How does a small protein hold on to a mostly helical surface where leucines, alanines and valines lie beside charged side chains? Covering hydrocarbon is favorable, but taking water away from a charge is costly unless a partner replaces it. This is the problem posed by a site on a HEAT repeat domain-containing protein from Streptomycetaceae.

The target sequence: MSGLAEVGERADAELLWALTSHAVAAVRARAVAGLRALDVTDVARMRELLDDPAPGVVREAALALLPSARMLDERWLMRRLAARRPRQERVSAFRLLNAHEGLVRLRAAVALLDDPDDRLRYWARQSVERWRPTADVPRGSAEVGELLDRARLLDPYTVHRLKWEAGIKA

The starting design, a 73-residue minibinder: SSAAFKGTLYDIAEILGNEPLAAYISDSYKQSVKDKAAIAAASSKKERKRLEKEAAESFAEQRRIVKEILVDG

Predicted structure:
């Protein structure tokens, strides 16, 4: 299924990487999208693009990093979530923390439940409500219980259900 | 239609408003399709290998030119 257009695009990967430093933001963003389409995963280089001044470049870099989210340090991503940071940086960090799944997602979402940013607050509440423990989250985890206790501003029925699903006594 | 080839480099040339470069990239794709067809129709292994070498050299030169304009210039 690799069509004729894809035959030449591996050779284009290095050219596209060079174009992620181009002066024009639209060029940088399109180059990142192109690298994502080629499934070229250089996590370190793509991570640097999360600091691009252009919101479109940051968004494309975060999308490209989604399959590799677990390779990005949780503490580093949590620092990028700080309220003083630019909105595009905070949004991208939360997107990547959510893609971690498991405990990392829950910690990040609970931290934002009362965030002053309405959109991040709404997204965090939805993330907690739809949360499911992954295989690496121990049943009856004390940390999960403590995190869900901090989420009591949500619907109490929802919090009770999440505790049951995680093996935690109400 | 040729609209099926709207790769990343073509789009970048359009973002930059460089119509000659966009046309060059489109023509490079069209030539690659022709080269592949000629290789598939080759009457012998020796002719196929010759055509493959020529196509690879042509494509590499085309990409060198694109890189020179977009990155080096």
């Amino acid at each position: 299924m690799s069509g004729l257009a894809e035959v030449g695009e591996r050779a284009d990967a290095e050219l596209l990487w060079a174009l992620t430093s181009h002066a024009v933001a639209a060029v940088r963003a399109r180059a990142v999208a192109g690298l994502r389409a080629l499934d070229v995963t250089d996590v370190a280089r793509m991570r640097e693009l999360l600091d691009d001044p252009a919101p479109g470049v940051v968004r494309e870099a975060a999308l490209a990093l989604l399959p590799s989210a677990r390779m990005l340090d949780e503490r580093w991503l949590m620092r990028r979530l700080a309220a003083r940071r630019p909105r595009q940086e905070r949004v991208s960090a939360f997107r990547l923390l959510n893609a971690h799944e498991g405990l990392v997602r829950l910690r990040a979402a609970v931290a934002l439940l009362d965030d002053p940013d309405d959109r991040l607050r709404y997204w965090a509440r939805q993330s907690v409500e739809r949360w499911r423990p992954t295989a690496d989250v121990p049943r009856g985890s004390a940390e999960v219980g403590e995190l869900l206790d901090r989420a009591r501003l949500l619907d109490p029925y929802t919090v009770h259900r999440l505790k049951w699903e995680a093996g935690i006594k109400a | 239609s040729s609209a099926a080839f709207k790769g990343t480099l073509y789009d970048i040339a359009e973002i930059l408003g460089n119509e000659p470069l966009a046309a060059y990239i489109s023509d490079s794709y069209k030539q690659s399709v022709k080269d592949k067809a000629a290789i598939a129709a080759a009457s012998s292994k020796k002719e196929r290998k010759r055509l493959e070498k020529e196509a690879a050299e042509s494509f590499a030169e085309q990409r060198r030119i694109v890189k020179e304009i977009l990155v080096d210039g």

Every structure here is computed, and every effect on binding comes from calculation rather than experiment. The binder meets the target with its first and third helices. Each mutant is made from, and compared with, the best design so far, called the parent sequence. Changes always refer to the binder.

## Mutant 1: positions 16 and 32

Binder Leu16 rests against target Val27, while Ser32, in helix 2, has no lasting contact. What does Leu16Ala/Ser32His do?

Predicted binding is about the same, and the parent sequence stays. Neither new residue holds a contact, which suggests that the leucine's contribution is dispensable.

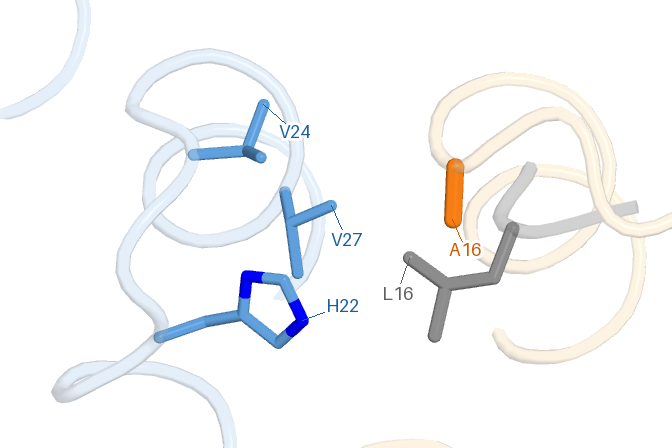
Leu16Ala near target His22, Val24 and Val27, with the old side chain gray, the new one orange and target residues blue. Only one of the repeated predictions is pictured each time, with dashes for its possible hydrogen bonds; the text follows the consensus of the predictions, so the two can differ.

## Mutant 2: four polar side chains

Binder Ile12 nestles among target Val27, Arg30 and Ala31, and Leu16 meets Val27; Tyr29 and Phe59 make no regular contact. How does Ile12Asn/Leu16Arg/Tyr29Arg/Phe59Tyr fare?

It is predicted to bind far worse, and no reliable pose emerges. Putting an amide into the nonpolar spot at position 12 is a plausible cause, though four changes share the result.

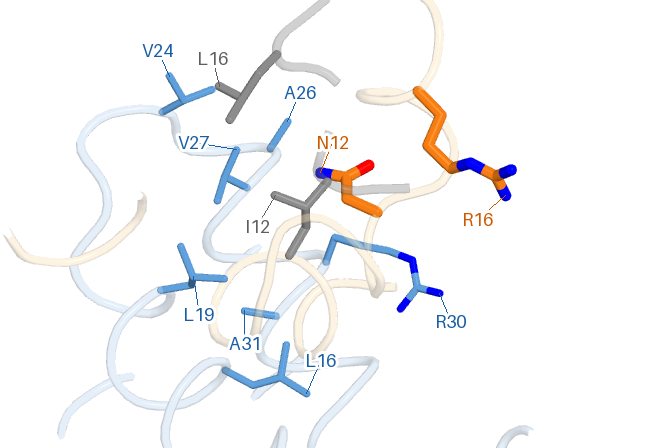
Ile12Asn/Leu16Arg laid onto the parent's pose, near target Val27, Arg30 and Ala31.

## Mutant 3: two tyrosines

Binder Phe5 has no settled contact, and Lys67 lies against target Leu15. What follows from Phe5Tyr/Lys67Tyr?

The modelled interaction gets stronger, and this becomes the parent sequence. Tyr5 reaches target Glu9, Asp12, Ala37 and Leu38, hydrogen bonding to Asp12, as binder Tyr29 now also does. Tyr67 covers target Leu15 and Ala18. Broader coverage probably helps, but neither tyrosine can claim the gain alone.

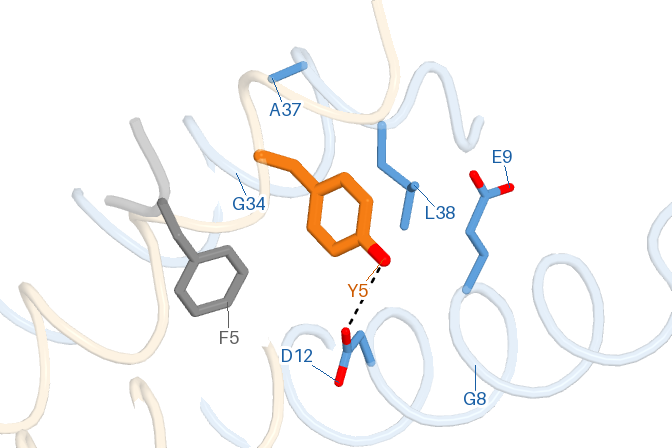
Phe5Tyr, with the old binder laid onto the new pose, near target Glu9, Asp12, Ala37 and Leu38.

## Mutant 4: two valines

Binder Ala4 has no consistent partner, while Leu16 now touches target His22 and Val27. Where does Ala4Val/Leu16Val lead?

This mutant is predicted to bind better, and both changes are carried forward. Val4 meets target Ala37 and Leu38, while Val16 only grazes its neighbors. Binder Ile15 gains contact with target Val27 and Arg30, and Tyr5 trades Glu9 and Ala37 for target Leu16. The benefit may come from this general resettling of helix 1.

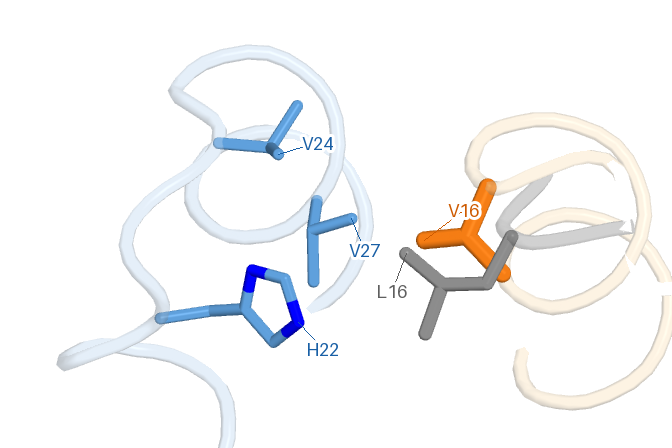
Leu16Val beside target His22, Val24 and Val27.

## Mutant 5: positions 5 and 9

Binder Tyr5 hydrogen bonds to target Asp12 and lies over Leu15 and Leu16; binder Leu9 also meets Leu15. What happens with Tyr5Arg/Leu9Val?

The modelled interaction gets much weaker. The pose shifts, Val9 touches target Asp12 and Leu15, and Arg5 finds no lasting partner. A flexible, charged chain is probably a poor substitute for a ring over two leucines.

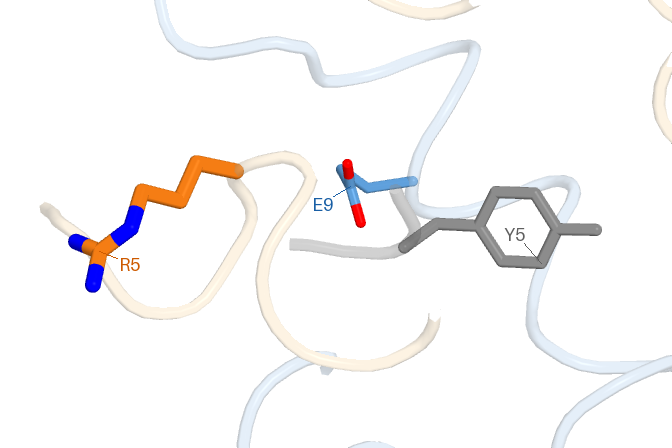
Tyr5Arg, with the old binder laid onto the new pose, near target Glu9.

## Mutant 6: positions 1, 4, 63 and 67

Binder Ser1 brushes target Leu38, Val4 meets Ala37 and Leu38, and Tyr67 covers Leu15. Binder Arg63 touches target Ala11, forms a salt bridge with Asp12 and hydrogen bonds to the Gly8 backbone. What about Ser1Ala/Val4Ile/Arg63Met/Tyr67Phe?

Predicted binding is far worse. Ile4 and Phe67 keep the old contacts and Ala1 meets target Glu9, but Met63 hardly reaches Asp12, which also loses its hydrogen bond from binder Tyr5. Depriving that carboxylate of partners is the likeliest cost.

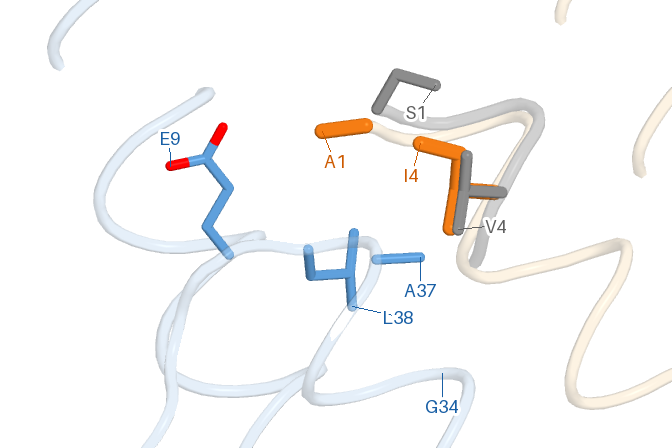
Val4Ile/Ser1Ala near target Glu9, Ala37 and Leu38.

## Mutant 7: positions 4, 5, 8 and 70

Binder Val4 and Tyr5 cover target Ala37, Leu38, Asp12, Leu15 and Leu16. Binder Thr8 sits against target Leu16, Arg30 and Gly34, while Leu70 meets Leu19 and makes a backbone hydrogen bond to His22. How does the site receive Val4Asn/Tyr5Lys/Thr8Tyr/Leu70His?

The mutant is predicted to bind far worse, with no trustworthy pose. Tyrosine may crowd the space beside target Gly34, and the other three changes bring polar groups to largely nonpolar surfaces.

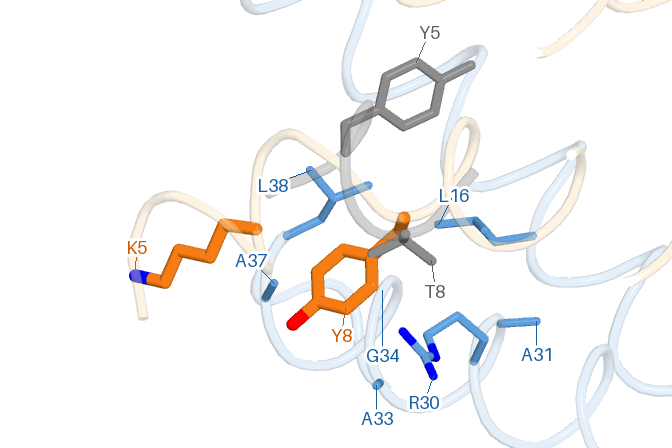
Thr8Tyr/Tyr5Lys near target Leu16, Arg30, Gly34 and Leu38.

## Mutant 8: four aromatic rings

Binder Tyr5 spans target Asp12, Leu15 and Leu16, Tyr67 meets Leu15, and Leu70 meets Leu19; Glu52 has no regular partner. What comes of Tyr5Trp/Glu52Phe/Tyr67Phe/Leu70Phe?

The modelled interaction becomes much weaker. Phe67 and Phe70 keep their leucine partners, and Phe52 skims target Met1 and Leu4. Trp5 hydrogen bonds to the target's Asp12 backbone but leaves Leu15, as does binder Val66. The added bulk may keep the helices from seating closely.

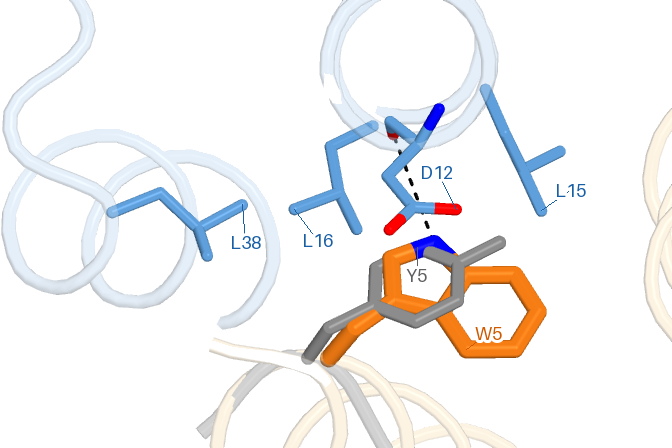
Tyr5Trp near target Asp12, Leu15 and Leu16.

## Mutant 9: phenylalanines and arginines

Binder Tyr5 still hydrogen bonds to target Asp12. Lys6 has no stable contact, while Lys53 and Phe59 only brush target Leu4 and Asp12, respectively. What does Tyr5Phe/Lys6Phe/Lys53Arg/Phe59Arg bring?

It is predicted to bind better and takes over as the parent sequence. Phe5 stays on target Asp12, Leu15 and Leu16 without the hydrogen bond, so the hydroxyl appears unnecessary. Phe6 and Arg59 hold no contact, and Arg53 remains marginal. The contacts do not explain the gain.

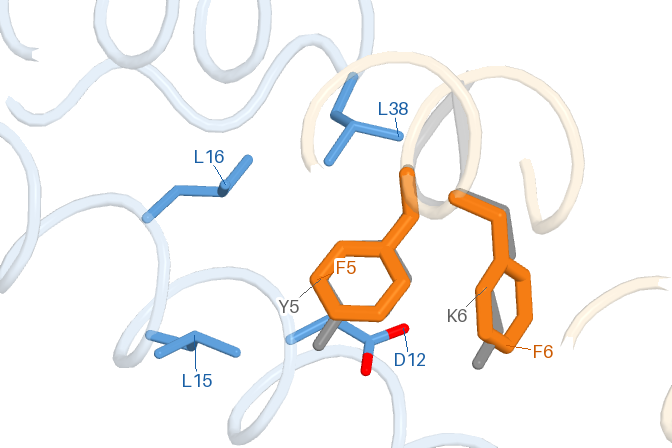
Tyr5Phe/Lys6Phe near target Asp12, Leu15 and Leu16.

## Mutant 10: positions 32 and 52

Binder Ser32 has no partner, and Glu52 grazes target Leu4. Does Ser32His/Glu52Lys, with its charge reversal, matter?

The modelled interaction is essentially unchanged, so the parent stays. Neither new residue engages the target, probably because both lie outside the main interface. Binder Arg59 forms a salt bridge to target Asp12, without evident benefit.

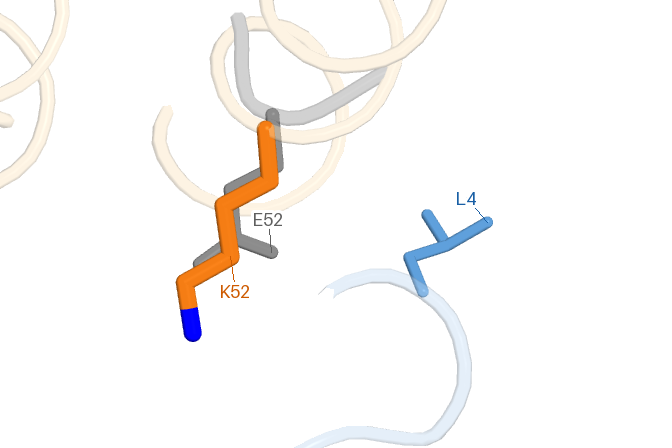
Glu52Lys near target Leu4.

## Mutant 11: positions 15 and 63

Binder Ile15 lies across target Ala26, Val27 and Arg30, and Arg63 touches Ala11 while pairing with Asp12. What is the effect of Ile15Phe/Arg63Tyr?

Predicted binding gets worse. Tyr63 touches target Ala11 and Leu15, but the salt bridge is gone. Phe15 misses target Val27, and binder Thr8 loses its hydrogen bond to Arg30. Disturbing either charged target residue could account for the decline.

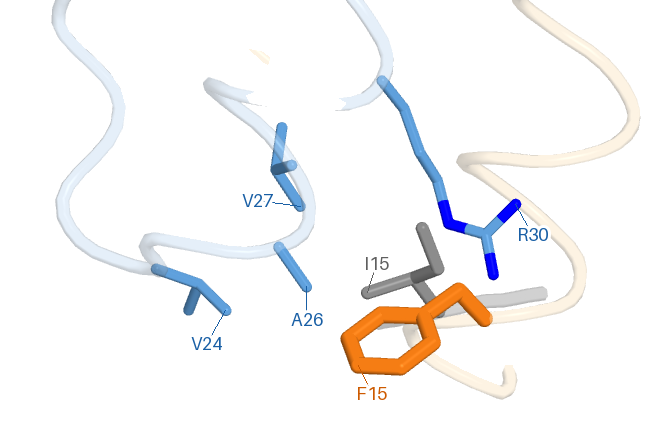
Ile15Phe beside target Ala26, Val27 and Arg30.

## Mutant 12: positions 5, 9, 15 and 67

Binder Phe5, Leu9 and Tyr67 all meet target Leu15, Phe5 also covers Asp12 and Leu16, and Ile15 spans Ala26, Val27 and Arg30. What should we expect from Phe5Arg/Leu9Met/Ile15Trp/Tyr67Lys?

The modelled interaction is far weaker. Arg5 forms a salt bridge with target Asp12, Met9 reaches Leu15, Leu16 and Leu19, and Lys67 keeps Leu15. However, Arg5 leaves both leucines, Trp15 retains only Ala26, and binder Thr8, Ile12 and Leu70 each lose an interaction. The new ion pair apparently cannot repay so much lost fit.

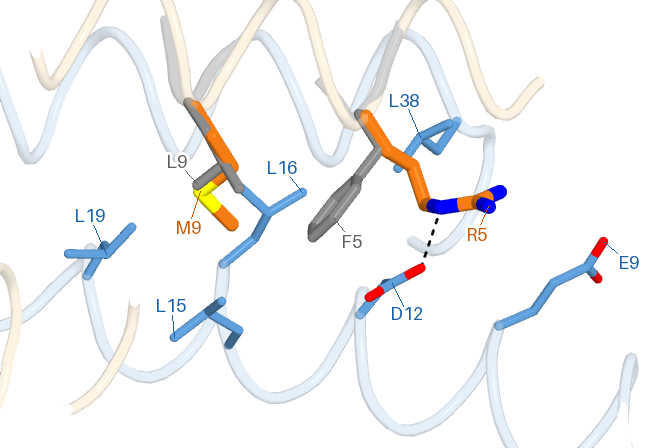
Phe5Arg/Leu9Met near target Asp12, Leu15, Leu16 and Leu19.

## Mutant 13: along helix 3

Binder Arg53 skims target Leu4, and Val66 rests on Leu15. How does Arg53Trp/Val66Met compare?

It is predicted to bind about as well, and the parent is kept. Trp53 settles on target Leu4 while Met66 nearly loses Leu15. The effects may cancel, or both may be small.

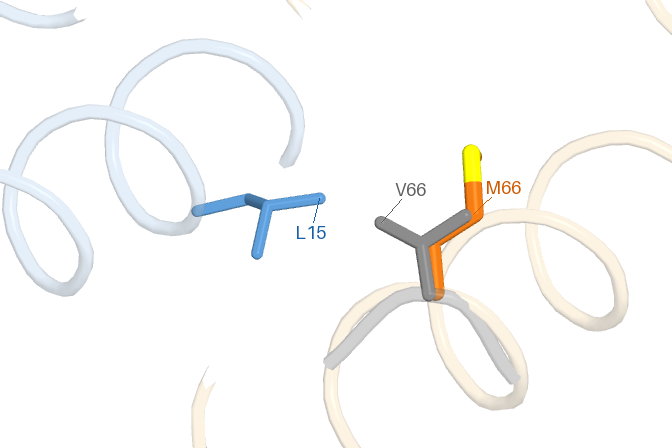
Val66Met beside target Leu15.

## Mutant 14: positions 8 and 11

Binder Thr8 touches target Leu16 and Gly34 and hydrogen bonds to Arg30, with which binder Asp11 forms a salt bridge. What does Thr8Gly/Asp11Val do?

The modelled interaction gets weaker. Val11 still touches target Arg30 and Gly8 only just does, but neither side chain can satisfy its charged group. That loss is a likely cause, and glycine may also loosen the helix.

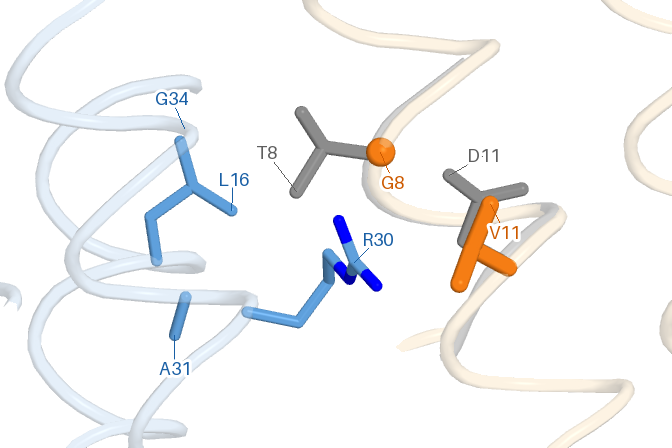
Thr8Gly/Asp11Val near target Leu16, Arg30 and Gly34.

## Mutant 15: positions 5, 12, 15 and 63

Binder Phe5 covers target Asp12, Leu15 and Leu16, Ile12 and Ile15 share Val27 and Arg30, and Arg63 pairs with Asp12. Where does Phe5Lys/Ile12Tyr/Ile15Leu/Arg63Leu leave us?

Predicted binding is far worse, and the model finds no dependable pose. Tyrosine may be too large for the spot beside target Ala31, but a ring and a salt-bridging arginine are removed too, so the causes cannot be separated.

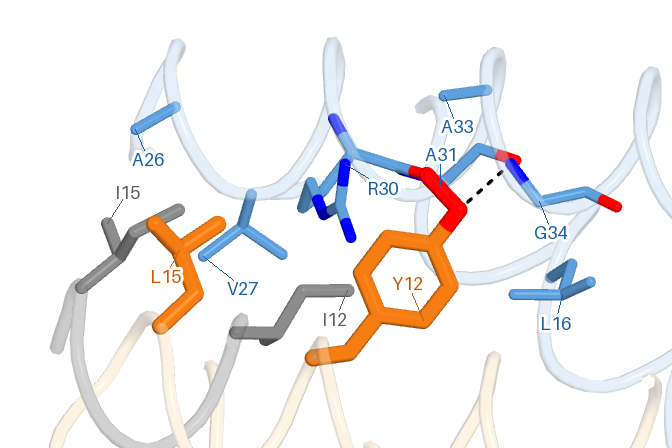
Ile12Tyr/Ile15Leu near target Ala26, Val27, Arg30 and Ala31.

## Mutant 16: positions 4 and 25

Binder Val4 meets target Ala37 and Leu38, while Ile25 holds no contact. What happens when Val4Ala/Ile25Val trims both?

The modelled interaction stays about level, and the parent remains. Val25 makes no contact and Ala4 only a faint one, but binder Phe5 picks up target Leu38, perhaps compensating. Valine at position 4 thus seems optional here.

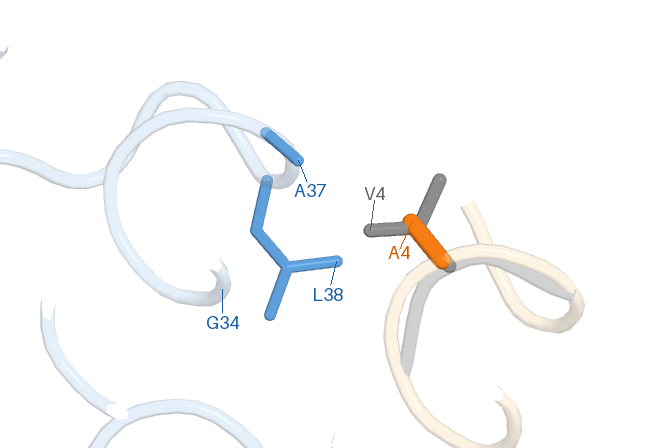
Val4Ala beside target Ala37 and Leu38.

## Mutant 17: positions 12 and 71

Binder Ile12 touches target Val27, Arg30 and Ala31, and Val71 touches Ala18 and Leu19. What results from Ile12Val/Val71Leu?

Predicted binding hardly moves, leaving the parent in place. Val12 gives up only target Ala31, Leu71 keeps both partners, and binder Arg59 pairs with target Asp12. Both positions seem to tolerate a similar branched hydrocarbon.

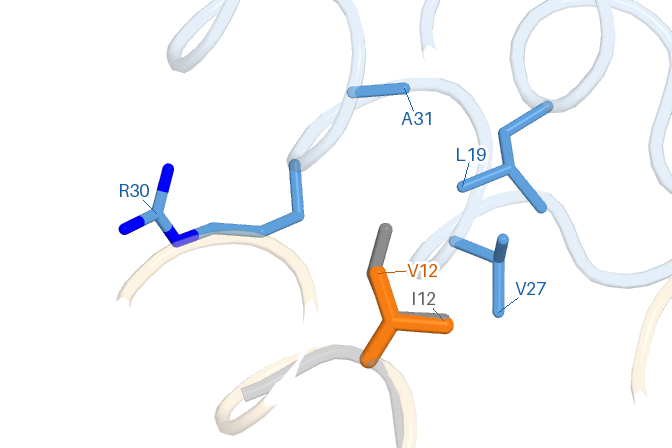
Ile12Val near target Val27, Arg30 and Ala31.

## Mutant 18: positions 9, 15, 16 and 70

Binder Leu9 meets target Leu15, Ile15 spans Ala26, Val27 and Arg30, and Val16 grazes His22 and Val27. Binder Leu70 holds target Leu19 and, through a backbone hydrogen bond, His22. How does Leu9Tyr/Ile15Leu/Val16Thr/Leu70Phe fare?

It is predicted to bind far worse. The pose shifts, with binder Tyr9 and Tyr67 hydrogen bonding to target Asp12, while Phe5 loses Asp12 and Leu15. The new leucine misses target Arg30, Thr16 stays marginal, and Phe70 moves to target Leu15. The added rings probably displace more useful contacts than they supply.

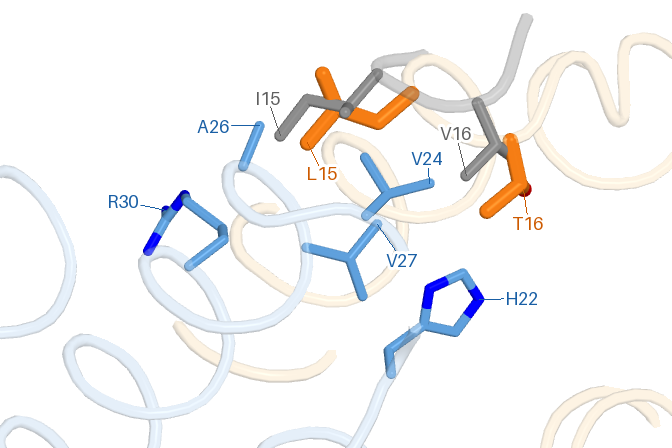
Ile15Leu/Val16Thr near target His22, Ala26, Val27 and Arg30.

## What the target wants

The best design is mutant 9, which differs from the start by Ala4Val/Lys6Phe/Leu16Val/Lys53Arg/Phe59Arg/Lys67Tyr. It is predicted to bind far better than the starting design, with a confidently modelled interface.

Its sequence: SSAVFFGTLYDIAEIVGNEPLAAYISDSYKQSVKDKAAIAAASSKKERKRLEREAAESRAEQRRIVYEILVDG

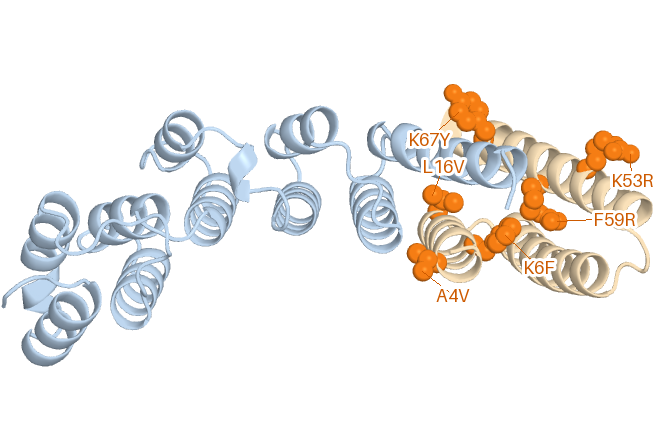
The final complex, with the target pale blue, the binder pale orange and side chains that differ from the start as orange spheres.

The predictions favor a close-fitting hydrophobic surface with partners for two target charges. On helix 1, they favor phenylalanine or tyrosine at position 5 and leucine at 9 over the target's leucines, with isoleucine or valine at 12 and isoleucine at 15 against target Val27. On helix 3, Tyr67, Leu70 and valine or leucine at 71 cover target Leu15, Ala18 and Leu19. Binder Thr8 and Asp11 satisfy target Arg30, and binder Arg63 pairs with target Asp12. Binder positions 4, 16, 32 and 53 appear more forgiving.

Since the changes came in groups, the cautions are inferences. The predictions argue against a positive charge at binder position 5, a polar side chain at 12, rings at 8, 9, 12, 15 or 70, and removing the polar partners of target Asp12 and Arg30.